Designing an antibody Fv against a Paenibacillus BsuPI domain protein

The target is an intracellular proteinase inhibitor BsuPI domain-containing protein from Paenibacillus, and the sequence here may be one domain of it. The site is a face of strands and neighboring loops, where a hydrophobic patch around a tryptophan is bordered by charged side chains.

Target sequence: MPKYTHANSANEGTFTPFLITDKEVVLTSVIAMHVSPGNRIILQMEVGWEKPMNWDMGEIEIVLRKDAPDGPVVYWTLESCFVSAHTIVEQVEIGENPVHVYYLSVLSSEHRAIIVGPYLLKCTVME

Starting antibody Fv: VH: QVQLVQSGSELKKPGASVKVSCKASGYTFTSHDMNWVRQAPGQGLEWMGWIDTETGEPTYAQGFTGRFVFSLDTSVSTAYLQISSLKAEDTAVYYCARAREGPAKELGKFIGLDVWGQGTTVTVSS VL: DIQMTQSPSTLSASVGDRVTITCRASQSIDSWLAWYQQKPGKAPKLLIYKASYLKSGVPSRFSGSGSGTEFTLTISSLQPDDFATYYCQQLYSSILTFGQGTKLEIK

Modelled complex:
Amino acid sequence: MPKYTHANSANEGTFTPFLITDKEVVLTSVIAMHVSPGNRIILQMEVGWEKPMNWDMGEIEIVLRKDAPDGPVVYWTLESCFVSAHTIVEQVEIGENPVHVYYLSVLSSEHRAIIVGPYLLKCTVME
Amino acid sequence: QVQLVQSGSELKKPGASVKVSCKASGYTFTSHDMNWVRQAPGQGLEWMGWIDTETGEPTYAQGFTGRFVFSLDTSVSTAYLQISSLKAEDTAVYYCARAREGPAKELGKFIGLDVWGQGTTVTVSS
Amino acid sequence: DIQMTQSPSTLSASVGDRVTITCRASQSIDSWLAWYQQKPGKAPKLLIYKASYLKSGVPSRFSGSGSGTEFTLTISSLQPDDFATYYCQQLYSSILTFGQGTKLEIK
Repeated sequence: MPKYTHANSANEGTFTPFLITDKEVVLTSVIAMHVSPGNRIILQMEVGWEKPMNWDMGEIEIVLRKDAPDGPVVYWTLESCFVSAHTIVEQVEIGENPVHVYYLSVLSSEHRAIIVGPYLLKCTVME
Repeated sequence: QVQLVQSGSELKKPGASVKVSCKASGYTFTSHDMNWVRQAPGQGLEWMGWIDTETGEPTYAQGFTGRFVFSLDTSVSTAYLQISSLKAEDTAVYYCARAREGPAKELGKFIGLDVWGQGTTVTVSS
Repeated sequence: DIQMTQSPSTLSASVGDRVTITCRASQSIDSWLAWYQQKPGKAPKLLIYKASYLKSGVPSRFSGSGSGTEFTLTISSLQPDDFATYYCQQLYSSILTFGQGTKLEIK
């Protein structure tokens, strides 16, 4: 049974699309509260993005960090697209402390991704 | 333009030492670990190890833990491979190659060697 | 250490052919595999990383597939520029092992 949920998101059209670089950028964060040791924390991540016009294929790295914007990496994936994508990925963490913060960040080492939205980070604490 | 330029070919006698340089340009040197790869004449690629360009800590493949030393000079964005007590079997082309780094490294994973030096031929003969 | 075995060791083919090179790992490496191209007298060049992601600037006739222990590099329509030696490399462990190579020759 879910004990707690928190989500942050940005919809398409609510921000100016931007090119990401080899420097990691935090999109958003969530707070997992009411955590007992051993609880499962389900982290759902969504990133709407597209390839820049001057590339044949887009490429993005999606990162989940724990407790600080530069904290330990707890999830990483590499994704590609020919035109655009709405990437949806999930990580399960095991609770240790009453509160944990998670940060969703992105980068593209060859500047092959434009963030267009929507993007979302959602945590769900399970008994 | 991201580039790795290595020092020139070396002709050495057995028992001598050699130091191969690999100068990086076009990127932040300490953002990417440096790998060394050996290729003996007519043979395939052999990974020798890598050096953490931020900390200076090397990791050597088995068989390369003795006479082979990786080092850095971050002030000139240069990695070095030193081979002591040269043997005829050390005759090879030696490449430096940059690891594609990023957050995956924190999970203990490498993506690939995305930029290579042109290679340095070391010939050891009596 | 994880052993990487490529097959075939040598492959003869003609321009326009579809060619496939296989790489097999001694244990699962998930998708932590790269493919390199090397021409005589030149440094290797990264083609594919993470088993199937094409590096920028690499022609779309190159593709990679596989996970676990078996991987393939495919060239859909061979061009004169593609005659070279190809290497796989596992990057699953902290010891980054290369395959022995596959030489692709003109027939």

Numbering runs sequentially along each chain shown. Binder residues are marked heavy or light, and unmarked residues belong to the target. All structures and outcomes are computed, not measured, with each effect judged by comparing modelled interfaces.

At the start, CDR-H3 lies across target V63, V73, W76 and L107 and forms salt bridges with E59, E61 and R65. The light chain shares W76 and extends the footprint over W55, L78, S80 and E110. This design begins as the best design so far.

1. Heavy R100, in CDR-H3, forms salt bridges with E59 and E61 and a hydrogen bond to S109. What does heavy R100->L do? Prediction: Predicted binding is greatly reduced. No reliable pose emerges, so new contacts cannot be read. Leucine has no charge, which probably leaves the glutamates without a partner.

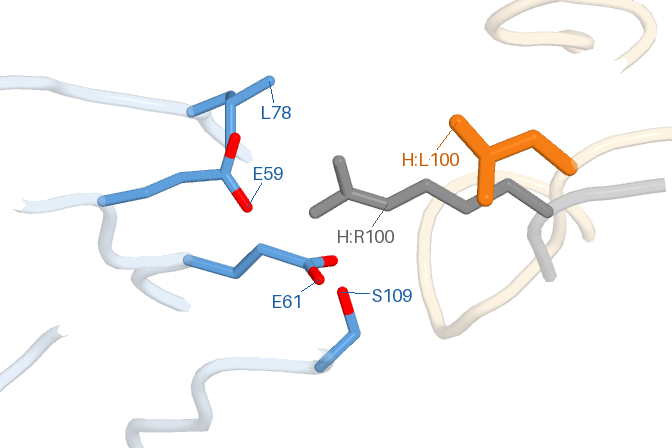
Heavy R100->L is shown with the old side chain in gray, the new one in orange, and target E59, E61, L78 and S109 in blue. The close-ups each come from a single predicted structure, whose polar contacts are dashed; the description keeps to bonds found in a majority of the models.

2. Methionine is long and flexible, like arginine. How does heavy R100->M fare at the same contact with E59, E61 and S109? Prediction: This variant is predicted to bind far worse, and its placement is uncertain. Length and flexibility apparently cannot replace a positive charge at this acidic spot.

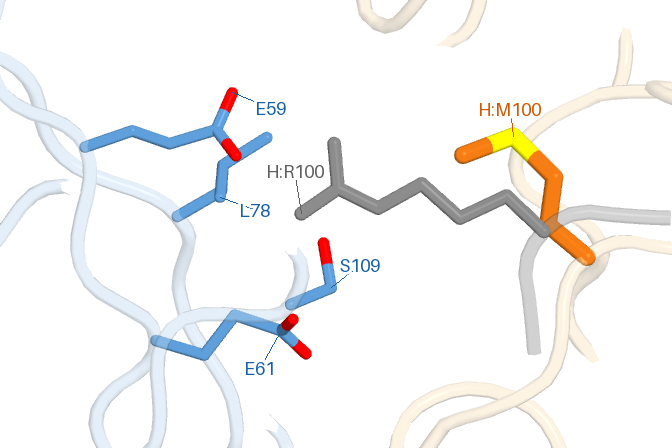
Heavy R100->M is shown beside target E59, E61, L78 and S109.

3. Further along CDR-H3, heavy P103 rests on V63, W76 and L107, while heavy E106 pairs with R65, touches V73 and hydrogen bonds to its backbone. What follows from heavy P103->W with heavy E106->I? Prediction: Predicted binding falls sharply, with no trustworthy pose. Tryptophan may crowd the patch and isoleucine cannot form a salt bridge, but their effects cannot be separated here.

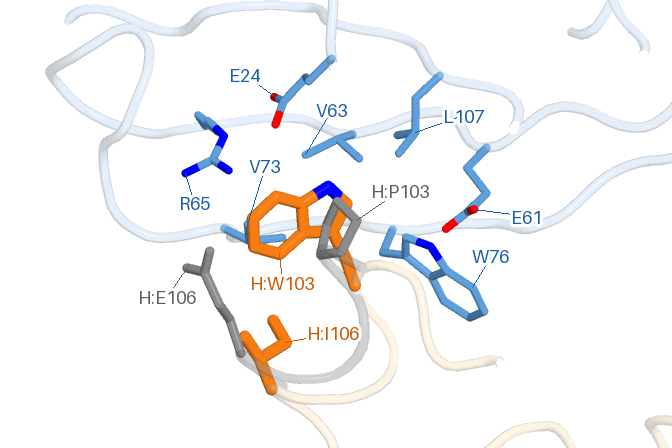
Heavy P103->W and heavy E106->I appear with target V63, R65, V73, W76 and L107.

4. Heavy A104 in CDR-H3 touches W76, and light Y49 in the framework lies against E59 and L78, hydrogen bonding to the former. What if heavy A104->H comes with light Y49->S? Prediction: The pair is predicted to bind far worse, and the complex cannot be modelled with confidence. Histidine may be too bulky beside W76, serine may be too short to reach E59 and L78, or both.

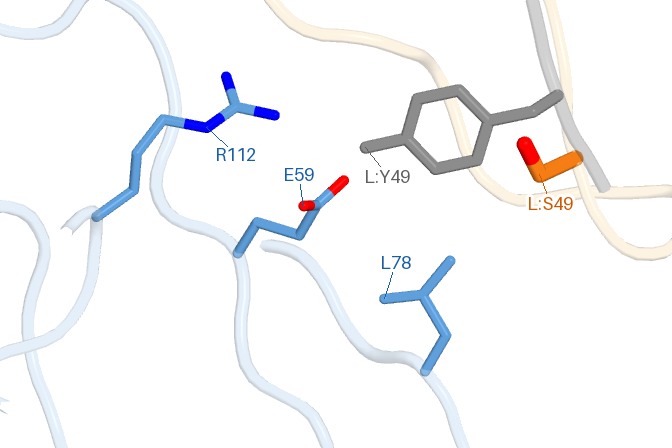
Light Y49->S is drawn with target E59, L78 and R112.

5. Heavy A104->G removes the methyl group that rests on W76. What is the effect? Prediction: Predicted binding is essentially unchanged, and the starting design is retained. Glycine only grazes W76, but heavy L107 now meets Y75, heavy K109 meets W76 and heavy I111 meets L78. Light K55 loses its salt bridge with E110. The gains and losses plausibly cancel.

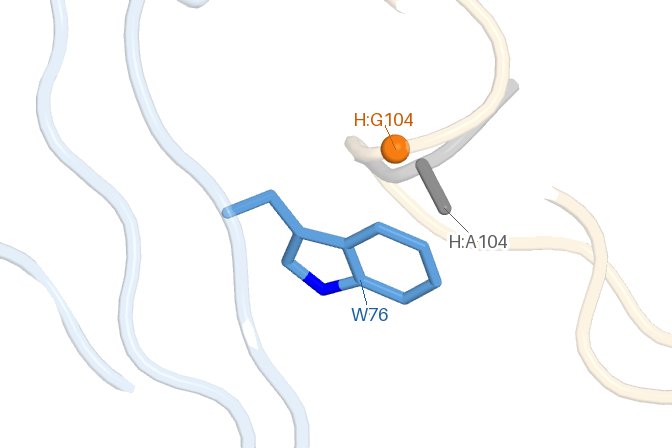
Heavy A104->G is shown next to target W76.

6. Light Y53, in CDR-L2, covers L78, E79 and S80 and hydrogen bonds to the backbone of L78. What happens with light Y53->N? Prediction: Predicted binding is improved, and this becomes the best design so far. Asparagine still touches L78 and now hydrogen bonds to S80, while light K50 settles against W76. Heavy E106 loses its hydrogen bond to V73, and light K55 its salt bridge with E110. A compact polar side chain may suit the serine and let CDR-L2 sit closer.

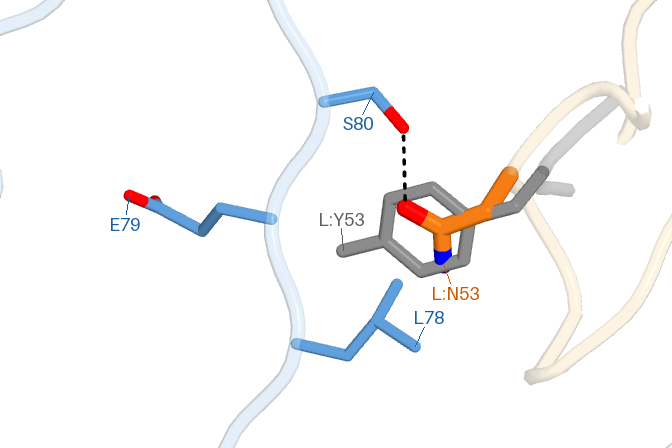
Light Y53->N appears beside target L78, E79 and S80.

7. With light N53 carried forward, heavy R100 still engages E59, E61 and S109. How does a small polar residue fare there, in heavy R100->T? Prediction: The variant is predicted to bind worse. Threonine makes no lasting contact with the target, although heavy E106 regains its hydrogen bond to the V73 backbone. A short, neutral side chain presumably cannot serve the glutamates.

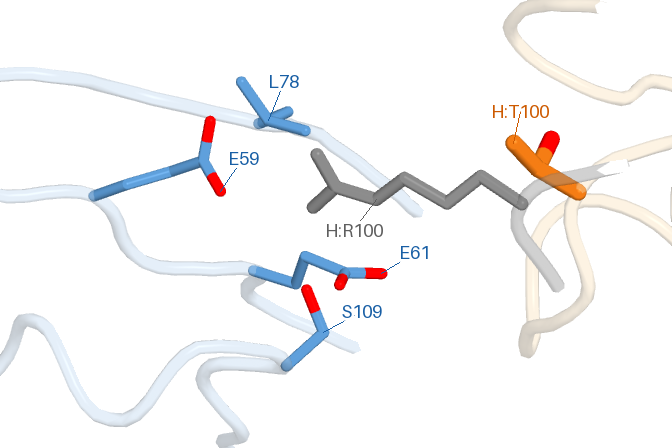
Heavy R100->T is drawn with target E59, E61, L78 and S109.

8. Heavy G102, in CDR-H3, has no consistent contact with the target. What does adding a side chain through heavy G102->T do? Prediction: This variant is predicted to bind better and is now the best design so far. Threonine lies against E61 and W76. Heavy E106 recovers its hydrogen bond to the V73 backbone, and heavy L107 reaches V74 and Y75. Threonine probably fills a gap between an acid and an aromatic ring, and it may also stiffen the loop.

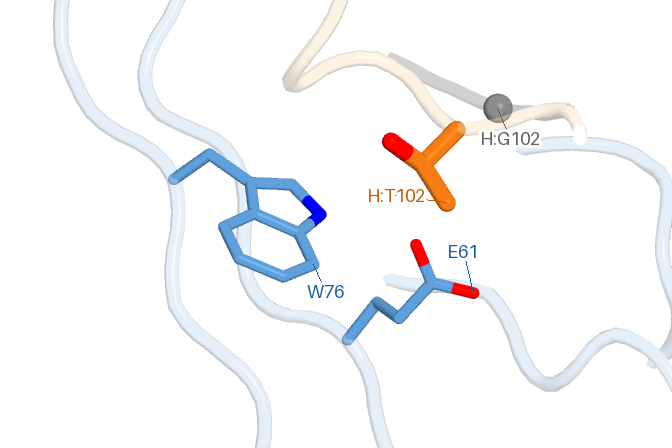
Heavy G102->T is shown with target E61 and W76.

9. In the design carrying light N53 and heavy T102, heavy E106 pairs with R65 and holds V73 by packing and a hydrogen bond to its backbone. What comes of heavy E106->Y? Prediction: Predicted binding is reduced. Tyrosine keeps only the packing against V73, which seems a poor exchange for a carboxylate facing an arginine.

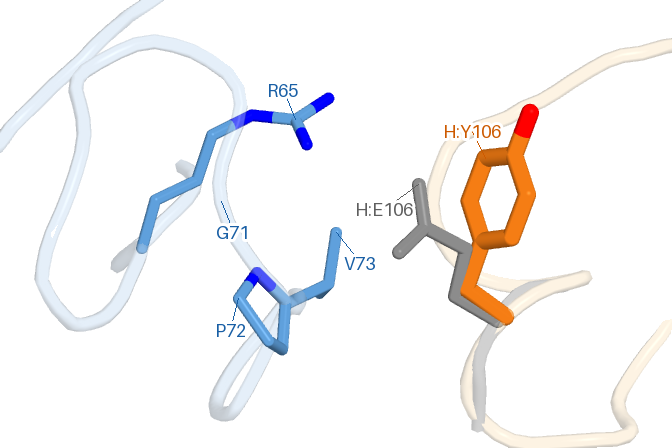
Heavy E106->Y appears with target R65, G71, P72 and V73.

10. Suppose heavy R100->F and heavy E106->Y come together, replacing the partner of E59, E61 and S109 and the partner of R65 and V73. What results? Prediction: There is a large drop in predicted binding. Phenylalanine finds no stable contact, tyrosine touches only V73, and light Y49 loses a hydrogen bond that it makes to R112 in the best design so far. The drop exceeds that of heavy E106->Y alone, suggesting an added cost for removing the positive charge.

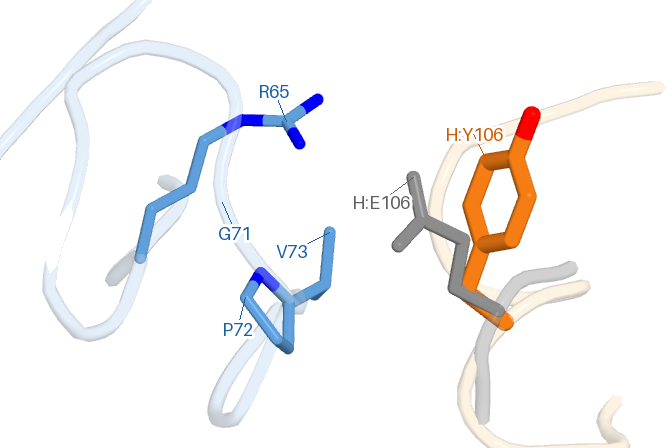
Heavy E106->Y, one edit of the pair, is drawn with target R65, G71, P72 and V73.

11. What about heavy E106->F alone, which trades the glutamate at R65 and V73 for a ring without a hydroxyl? Prediction: It is predicted to bind far worse. Phenylalanine rests on V73 without the glutamate's polar contacts, and light Y49 loses its hydrogen bond to R112. Leaving R65 unpaired is the likely main cost. The local contacts do not explain why the loss is greater than with tyrosine.

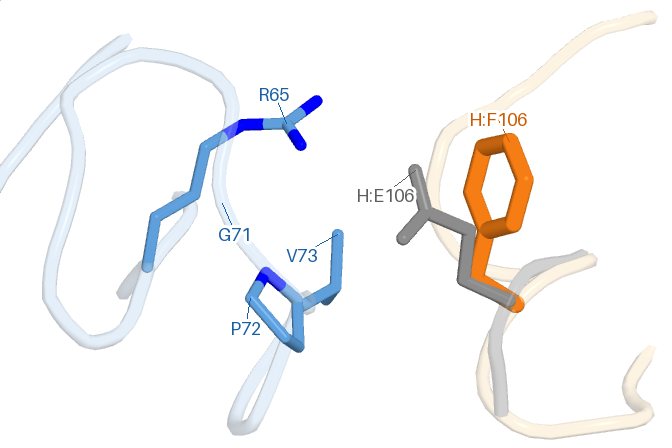
Heavy E106->F is shown near target R65, G71, P72 and V73.

12. Heavy R100 engages E59, E61 and S109, and heavy P103 sits on V63, W76 and L107. How does heavy R100->K with heavy P103->I turn out? Prediction: Predicted binding is improved, and both edits enter the best design so far. Lysine keeps the salt bridge with E59, though it lies near the like charge of R112. Isoleucine retains proline's contacts, adds V73 and hydrogen bonds to E61 through its backbone. Light S56 and the backbone of light G57 gain hydrogen bonds to D56, while heavy E106 loses its hydrogen bond to V73 and heavy L107 leaves V74 and Y75. Proline lacks a backbone NH, so replacing it may give E61 a new partner as the arginine departs. Neither edit is tested alone, so the credit goes to the pair.

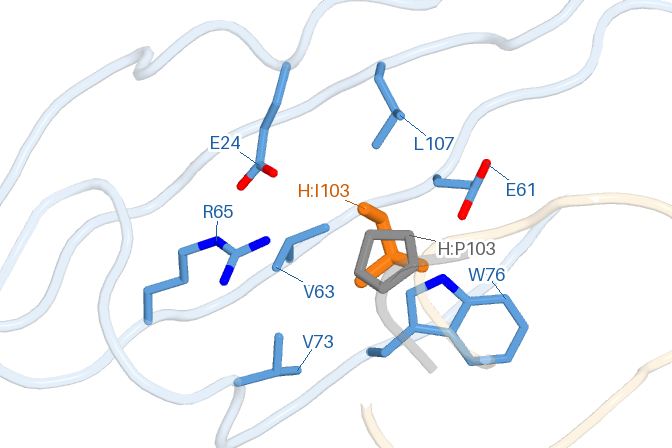
Heavy P103->I appears with target E61, V63, V73, W76 and L107.

13. Heavy I103 now covers V63, V73, W76 and L107 and bonds to E61. Light Y49 rests on E59 and L78 and hydrogen bonds to E59 and R112. What do heavy I103->F and light Y49->I do together? Prediction: They reduce predicted binding. Heavy F103 keeps the same partners, but light I49 touches only L78. Heavy E106 loses its salt bridge with R65, and heavy T102 leaves W76. The polar losses probably outweigh new contacts with W76, E79 and S80 and the separation of heavy K100 from R112, though neither edit can be singled out.

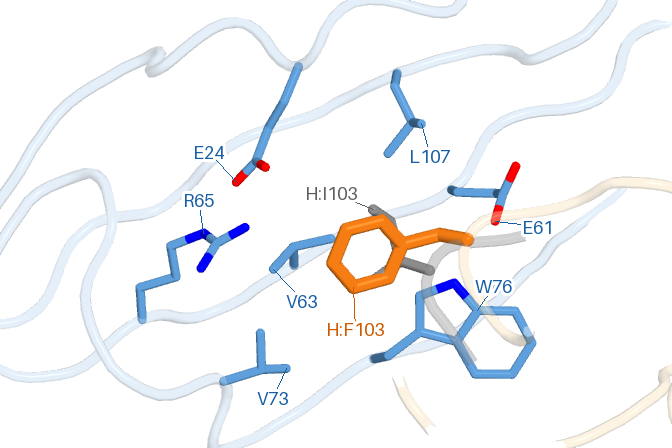
Heavy I103->F is drawn with target E61, V63, R65, V73, W76 and L107.

14. Heavy I103->L moves a branch in the side chain that covers V63, V73, W76 and L107. What should we expect? Prediction: The variant is predicted to bind far worse. Leucine keeps L107 and the backbone hydrogen bond to E61, but leaves V63, V73 and W76 to lie against D22, E61, S108 and S109. This shift toward polar surface suggests that shape matters here as well as hydrophobicity.

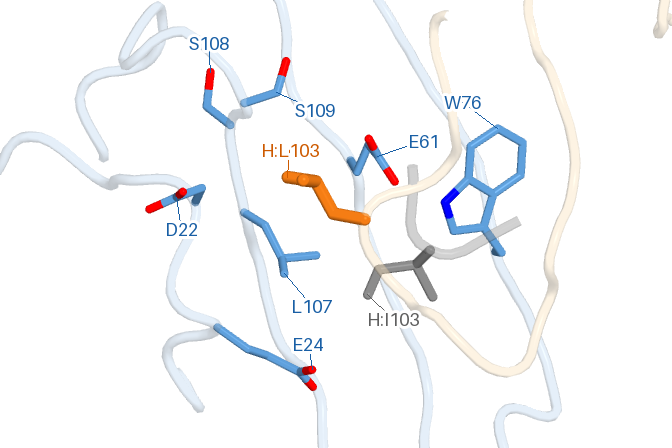
Heavy I103->L is shown with target D22, E61, W76, L107, S108 and S109.

15. Heavy T102 lies against E61 and W76. With heavy K100 and heavy I103 now nearby, what does the reversal heavy T102->G do? Prediction: Predicted binding is reduced. Glycine merely brushes E61, and light N53 loses a hydrogen bond to the S80 backbone, although heavy L107 gains contact with W76. As in variant 8, threonine appears to fill useful space.

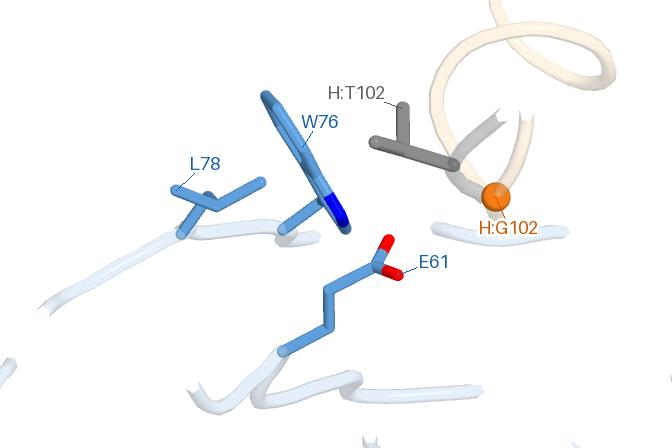
Heavy T102->G appears beside target E61, W76 and L78.

16. Heavy L107, in CDR-H3, leans on V73. How does heavy L107->T fare? Prediction: This edit is predicted to make binding worse. Threonine has no persistent contact with the target, probably because it is too short and polar to cover the valine.

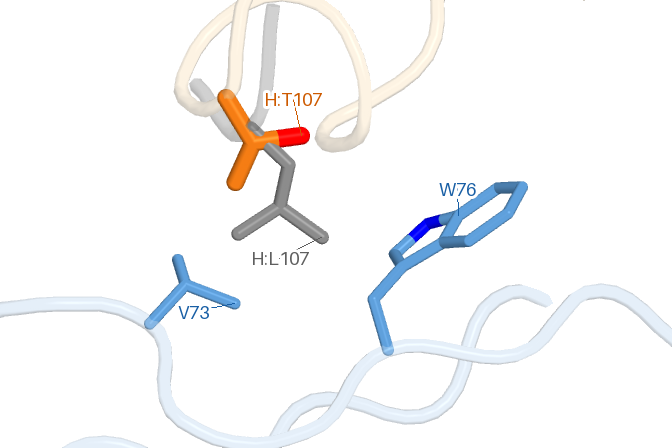
Heavy L107->T is drawn with target V73 and W76.

17. Heavy E106 forms a salt bridge with R65 and touches V73. What does heavy E106->K bring? Prediction: The result is reduced predicted binding. Lysine only skims V73, and the salt bridge is gone. A positive side chain cannot pair with R65 and may be repelled by it.

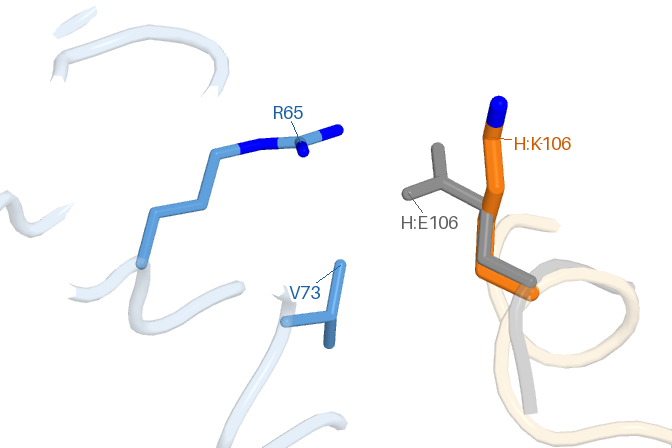
Heavy E106->K is shown with target R65 and V73.

The best design overall is variant 12, which carries light Y53->N, heavy G102->T, heavy R100->K and heavy P103->I. It is predicted to bind far better than the start, and its interface is modelled with confidence.

Final design: VH: QVQLVQSGSELKKPGASVKVSCKASGYTFTSHDMNWVRQAPGQGLEWMGWIDTETGEPTYAQGFTGRFVFSLDTSVSTAYLQISSLKAEDTAVYYCARAKETIAKELGKFIGLDVWGQGTTVTVSS VL: DIQMTQSPSTLSASVGDRVTITCRASQSIDSWLAWYQQKPGKAPKLLIYKASNLKSGVPSRFSGSGSGTEFTLTISSLQPDDFATYYCQQLYSSILTFGQGTKLEIK

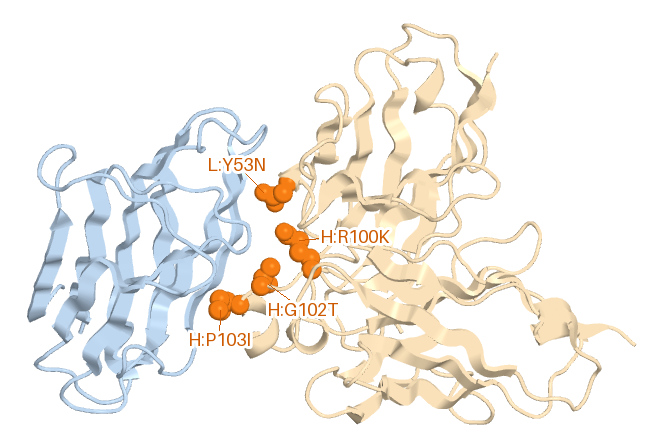
The whole final complex is shown with the target in pale blue, the binder in pale orange and the side chains that differ from the start as orange spheres.

What does this target want from a binder? The predictions favor a CDR-H3 that covers the hydrophobic patch and matches the charges beside it, with a positive residue at heavy 100 for E59 and glutamate at heavy 106 for R65. Between them, they favor threonine at heavy 102 and isoleucine at heavy 103, whose backbone serves E61, though that isoleucine is seen only alongside heavy K100. Heavy L107 covers V73, while heavy A104, heavy I111, light W32 and light K50 surround W76. The favored light chain has a small polar asparagine at light 53 beside S80 and keeps light Y49 against E59, L78 and R112.

The predictions argue against neutral residues at heavy 100, aromatic or positive ones at heavy 106, glycine at heavy 102, leucine at heavy 103 and threonine at heavy 107. Aromatic rings at heavy 103, histidine at heavy 104 and replacements of light Y49 also accompany reduced predicted binding, but only in paired edits, so those cautions are less certain.